The target is the nitrite reductase small subunit NirD from Nesterenkonia.

Target sequence: MVSTATLEHQAAPWGAEGAEAGTWHTVCDLAELEPLWAEGALIEGIQIAIVRLPDDRVYAVDHWDPRAGANVMARGIVGSAQGQPTLASPIFKQVYDLTTGQCISEEEAPSLRTYPVDVVEGLVRVQV

Starting minibinder: MKFANFTKDQLLTIFLSALDTLMNSDITIRRERREIEKAYRKKFDKMTQEEVVKLVEELYDLVN

This is the structural model for those sequences.
Amino acid sequence: MVSTATLEHQAAPWGAEGAEAGTWHTVCDLAELEPLWAEGALIEGIQIAIVRLPDDRVYAVDHWDPRAGANVMARGIVGSAQGQPTLASPIFKQVYDLTTGQCISEEEAPSLRTYPVDVVEGLVRVQV
Amino acid sequence: MKFANFTKDQLLTIFLSALDTLMNSDITIRRERREIEKAYRKKFDKMTQEEVVKLVEELYDLVN
């Protein structure tokens, strides 16, 4: 998961400067995202699904669908469940809560990684 | 081989997702997907399962 070494477990980085903090990337104008659609982004070699809601909240989660074993989540179906925005796999239809990455339709299923997102002066940024 | 047990519809989705990644280097997030999907669905319908799996794996491996 970690950018400096995905195989690291190495000695833990002890100081603040021992591990590189994530970098904010400008992805697009908010206006380029259609509400209730997921779009794919490739950021530093990582494939991410980005979802804009009608109230302009934006979420970013892994494109990788751990059940299908494929990068497909950006082709999923945006919805809502129990007041939370969701994204369903286009392959097997399992449902993920976009705020946490947790699968809410299957017990003990793997989660999606979530990524911080903000909107600054109409620009969508994602921290990877 | 990794996608041998998926249906043609699922394989089409995996293929189109990989195609999105291939075409996404600099460009439009808001592209009309309908005509592209229609063309590849028609192509997949005329192929055997084994041919579809091979095509999908080739593109997927290229971009992933």

Every structure and outcome here is a computed prediction, with no experimental confirmation.

## Round 1: D20Q+I29K+N64T

The binder's D20 forms a salt bridge with target R75, its loop residue I29 grazes target E32 and E39, and its terminal N64 hydrogen-bonds to target Q47 and N71. Predicted affinity after these swaps is sharply reduced, so the starting design remains the parent sequence. Q20 only brushes the target, and K29 and T64 make no lasting contact. The lost polar links are the likely cost.

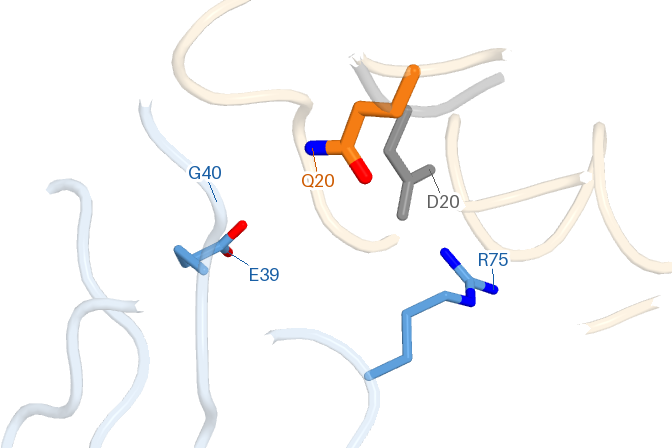
D20Q near target E39, G40 and R75, with the old side chain gray, the new one orange and target residues blue. The close-ups each come from a single predicted structure, whose polar contacts are dashed; the description keeps to bonds found in a majority of the models.

## Round 2: N24M+S25M

In the binder's loop after helix 1, N24 skims target L42 and S25 has no stable partner. The predicted call: this pair greatly reduces binding. M24 packs against target G40, A41 and L42, while M25 grazes that leucine. These added contacts don't explain the drop.

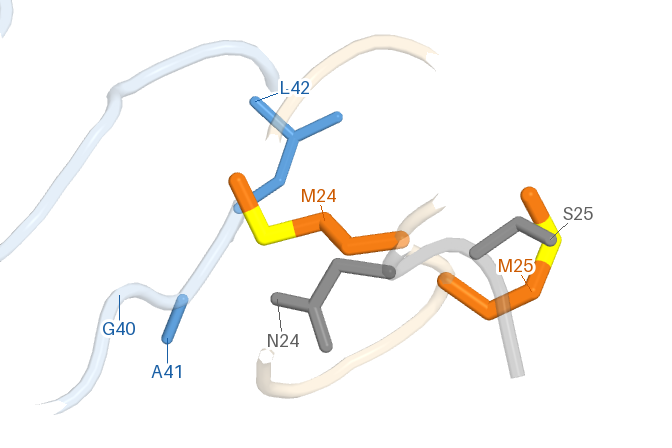
N24M+S25M beside target G40, A41 and L42.

## Round 3: I14V+I29G+D61N

I14, on helix 1, rests against target A70 and V72. Binder I29 lightly touches target E32 and E39, and D61 on helix 3 has no partner. The predicted effect on binding is positive, and all three swaps enter the parent sequence. V14 keeps target V72, while G29 and N61 make no steady contact. The pose shifts and binder R30 gains a salt bridge to target E34, which may account for the gain.

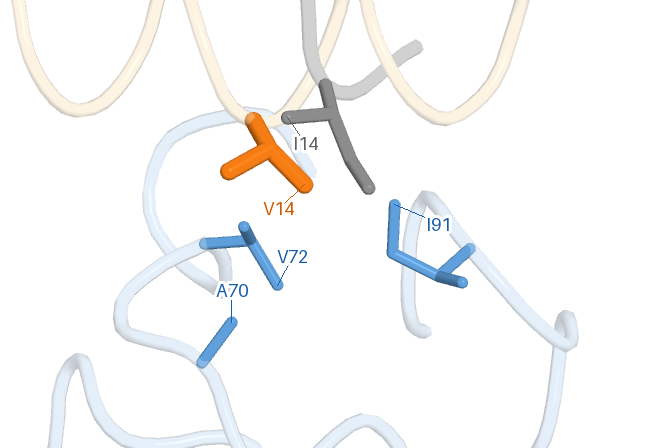
I14V with target A70, V72 and I91.

## Round 4: Q10Y+S17N

On helix 1, Q10 hydrogen-bonds to the backbone of target I91, and S17 to target H63 and the N71 backbone. Bearing Q10Y+S17N, the binder is predicted to bind far less strongly. It can't be placed reliably on the target, so the new contacts are unknown. Larger side chains may disrupt those hydrogen bonds.

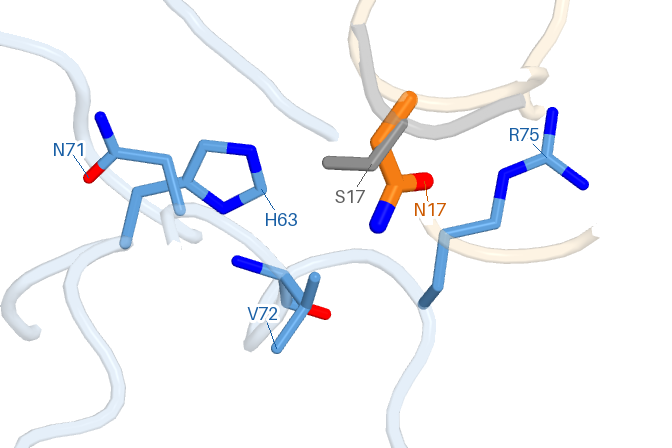
S17N laid onto the earlier pose, with target H63, N71, V72 and R75.

## Round 5: T13I+D26K+R30K

Binder T13 lies against target P90 and I91, and loop residue D26 has no partner. R30, on helix 2, touches target W37 and pairs with E34. Applied together, the swaps yield a binder predicted to be about equivalent to the parent sequence, which stays. I13 and K30 keep the old contacts and K26 adds none, suggesting that the essential chemistry is preserved.

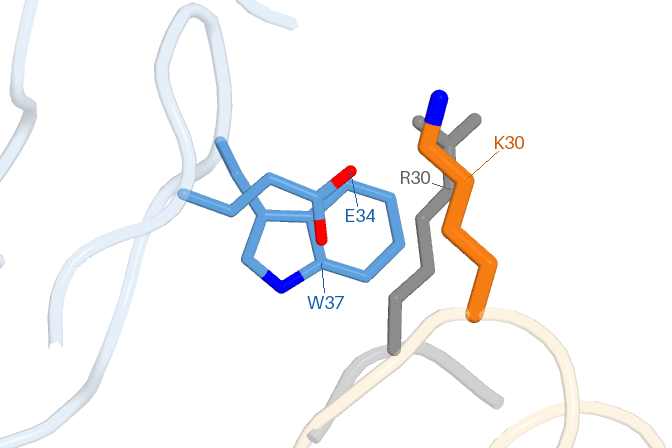
R30K beside target E34 and W37.

## Round 6: A39V+Y60H

The binder's A39, on helix 2, doesn't engage the target. Its Y60, on helix 3, touches target A70 and hydrogen-bonds to the N71 backbone. When A39V+Y60H is introduced, predicted binding improves, and both swaps are kept. H60 nestles against target W64 and A70, V39 stays uninvolved, and binder K2, T13 and V14 gain contacts. The smaller ring may let the binder settle closer, though V39 could contribute indirectly.

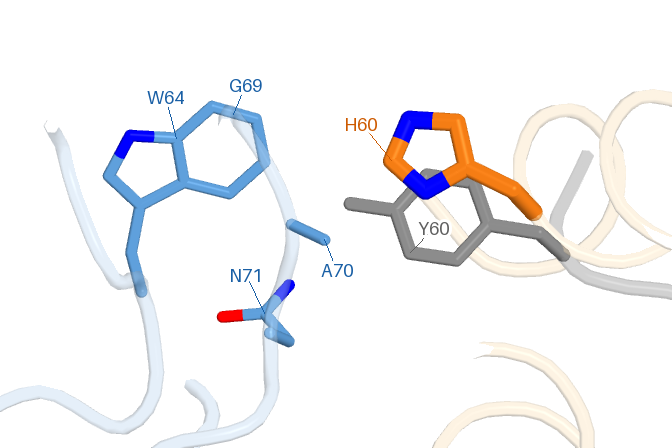
Y60H with target W64, G69, A70 and N71.

## Round 7: S25M+E35R

Neither S25 in the binder's loop nor E35 on helix 2 holds a target contact. Predicted affinity after the swaps is improved, and both join the parent sequence. R35 finds no partner, but M25 spreads across target G40, A41, L42, Q47 and H63, a patch that plausibly suits a flexible, nonpolar chain. Round 2 also included S25M, so its loss probably reflects N24M or the earlier background.

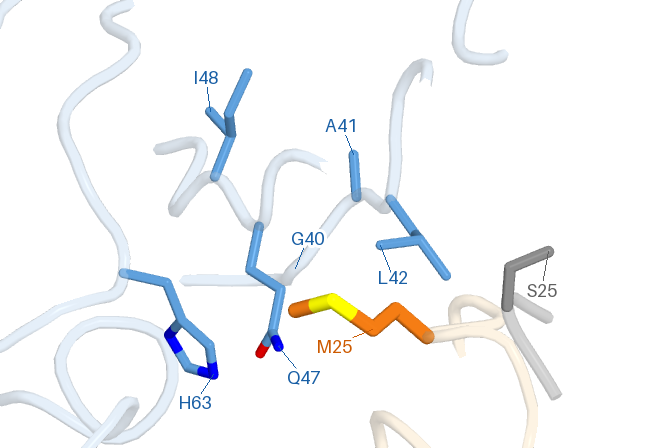
S25M among target G40, A41, L42, Q47, I48 and H63.

## Round 8: V14W+L16W

On helix 1, V14 touches target A70 and L16 leans on target R75. The predicted call: this pair greatly reduces binding. W14 reaches target A68, I91 and F92, and W16 stays on R75. However, the pose shifts and binder K2 and F3 lose their hold, suggesting too much bulk on this helix.

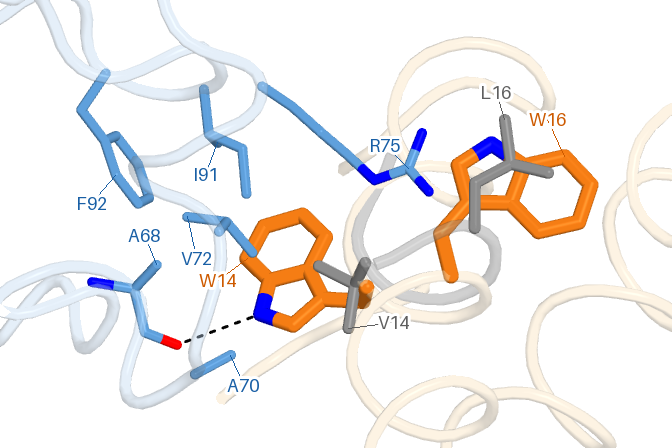
V14W+L16W with target A68, A70, V72, R75, I91 and F92.

## Round 9: N24V+R30L

Binder N24 grazes target L42. Binder R30 pairs with target E34, hydrogen-bonds to the P35 backbone and rests on W37. The modelled effect on binding is strongly negative. V24 has no partner, L30 keeps only target W37, and binder M25 loses some packing. Leucine can't replace arginine's polar links, but a nonpolar residue at 24 is also suspect, as in round 2.

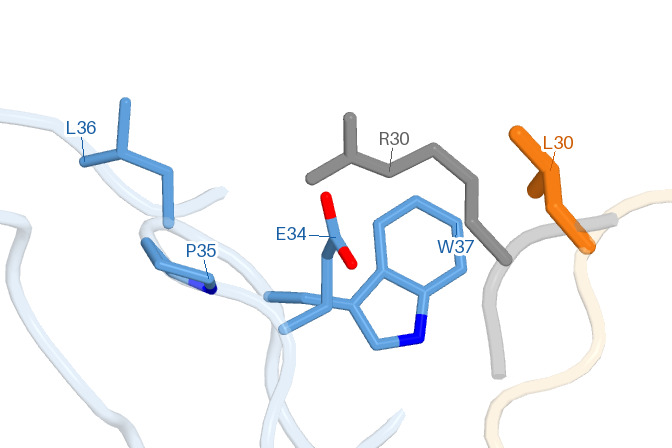
R30L beside target E34, P35, L36 and W37.

## Round 10: I27V+V63L

Loop residue I27 sits against target C28 and E39, while V63 on helix 3 brushes target Q47. Bearing these swaps, the binder is expected to bind less strongly. V27 trades target C28 for E32, L63 makes no lasting contact, and binder R30 and N64 lose hydrogen bonds. Even conservative changes seem able to unsettle nearby links.

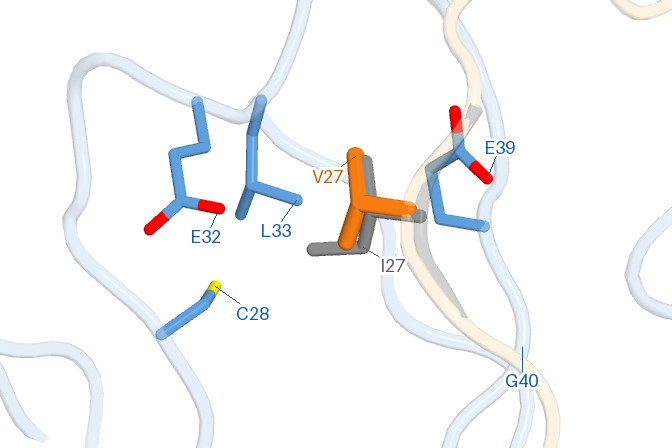
I27V with target C28, E32, L33, E39 and G40.

## Round 11: S17N+H60I

Binder S17 hydrogen-bonds to target H63 and the N71 backbone, and binder H60 touches target A70. Applied to the parent sequence, the pair yields a much looser binder in the prediction. N17 keeps the H63 bond but not the backbone one, and I60 loses contact. Either change could contribute.

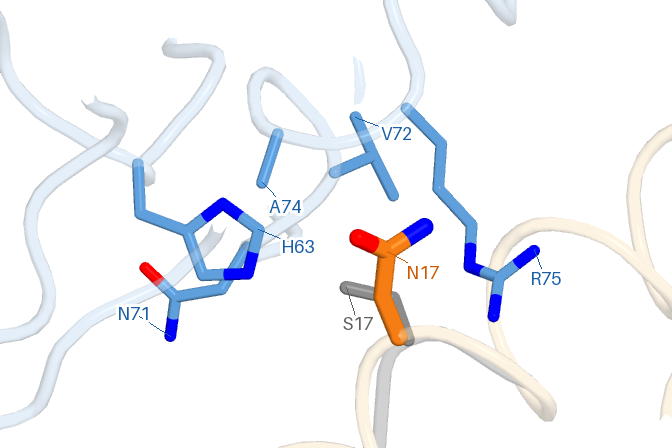
S17N with target H63, N71, V72, A74 and R75.

## Round 12: S17N+N64I

The binder's S17, partner of target H63 and N71, now changes along with its N64, which hydrogen-bonds to target Q47 and N71. When these swaps are introduced, predicted binding declines. N17 bonds to target H63 and R75, while I64 only skims N71. The new bond apparently can't make up for those lost.

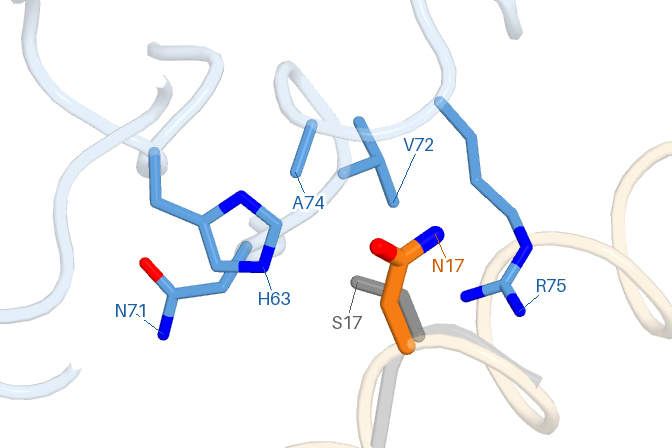
S17N in this variant, near target H63, N71, V72, A74 and R75.

## Round 13: G29F+R33Y

The backbone of binder G29 hydrogen-bonds to target E39. R33, on helix 2, forms a salt bridge with that glutamate, bonds to the target's A38 and A74 backbones, and lies against its W37 and R75. Computed affinity after the swaps is sharply reduced. F29 has no partner, Y33 keeps only target R75, and binder D20 loses its salt bridge. The aromatic rings probably dismantle a connected polar network.

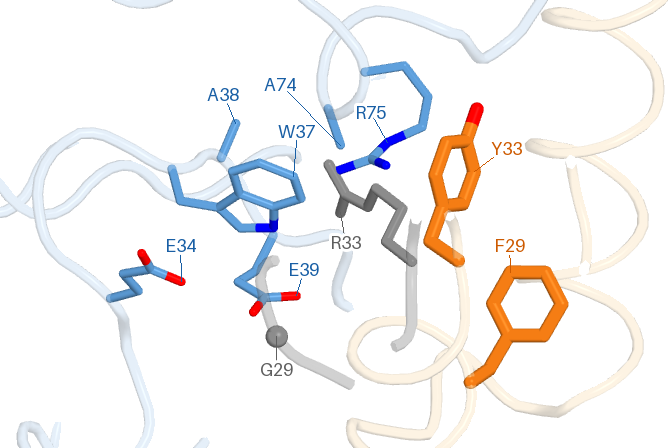
G29F+R33Y with target E34, W37, A38, E39, A74 and R75.

## Round 14: M25S+I27G

In the binder's loop, M25 covers the patch around target L42, and I27 meets target C28 and E39. The predicted call: this pair reduces binding. Neither S25 nor G27 holds a contact, and binder G29 and R30 lose backbone hydrogen bonds. The nonpolar side chains likely help anchor the loop.

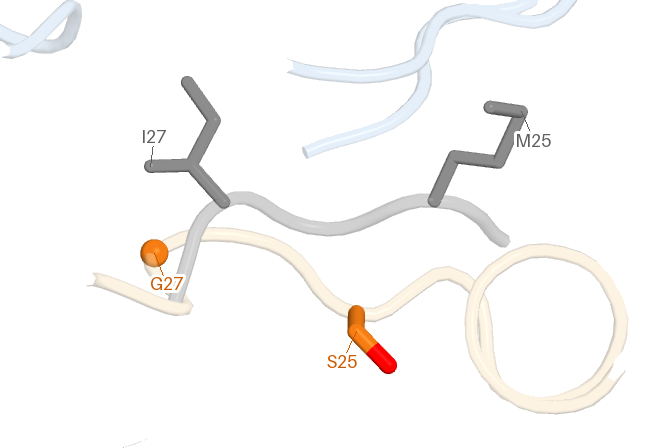
M25S+I27G, with the old binder laid onto the new pose.

## Round 15: K2N+R30F

Near the binder's N-terminus, K2 hydrogen-bonds to the backbone of target G69, while binder R30 engages target E34, P35 and W37. The predicted effect on binding is negative. N2 loses contact and F30 retains only target W37. As with leucine, packing alone seems a poor substitute for charge at 30, although K2N may share the blame.

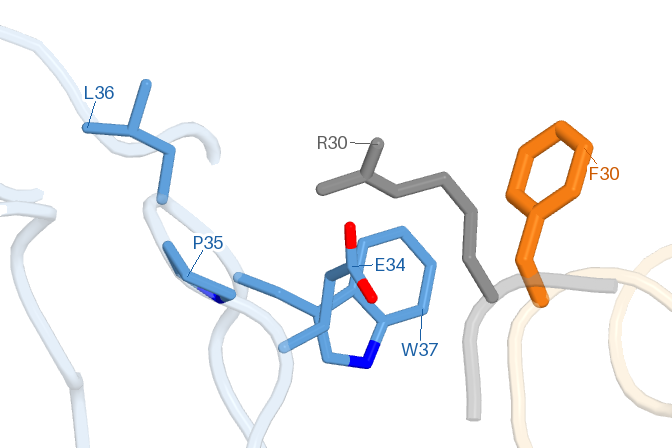
R30F beside target E34, P35, L36 and W37.

## Round 16: Q10V+M25L

Binder Q10 touches target I91 and bonds to its backbone, and binder M25 occupies the patch around target L42. Bearing Q10V+M25L, the binder is predicted to bind far less strongly. V10 still touches I91 but lacks the hydrogen bond, and L25 no longer reaches target H63. Binder K2 and F3 also let go, so the cost probably extends beyond the swapped sites.

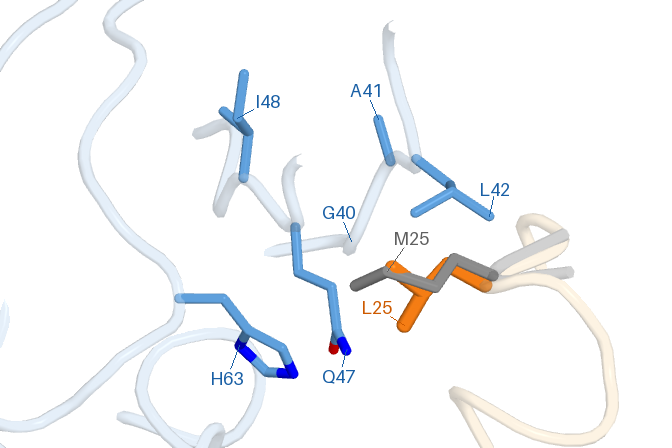
M25L among target G40, A41, L42, Q47, I48 and H63.

## What NirD wants from a binder

The best design is the parent sequence from round 7. It carries I14V+S25M+I29G+E35R+A39V+Y60H+D61N, has a confidently modelled interface, and is predicted to bind far better than the start.

Final sequence: MKFANFTKDQLLTVFLSALDTLMNMDITGRRERRRIEKVYRKKFDKMTQEEVVKLVEELHNLVN

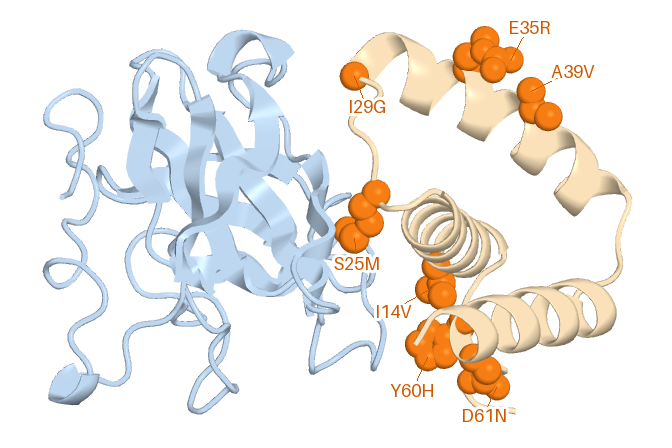
The final complex, with the target pale blue, the binder pale orange and side chains that differ from the start as orange spheres.

Because swaps always come in groups, preferences at single positions are inferences. Along binder helix 1, the predictions favor well-placed polar groups: Q10 for the target's I91 backbone, a small S17 for its H63 and N71, and an acidic D20 for its R75. Binder K2, F3 and F6 add packing at one end of the chain, while H60 and the hydrogen-bonding N64 hold the other.

In the binder's central loop, they favor flexible, nonpolar M25 on the target's L42 patch, along with I27 and a glycine at 29. On helix 2, they favor positive charge facing target E34 and E39: arginine or apparently lysine at 30, and arginine at 33.

The predictions argue against paired tryptophans at binder positions 14 and 16, nonpolar residues at 24, asparagine at 17, and giving up salt bridges for packing alone.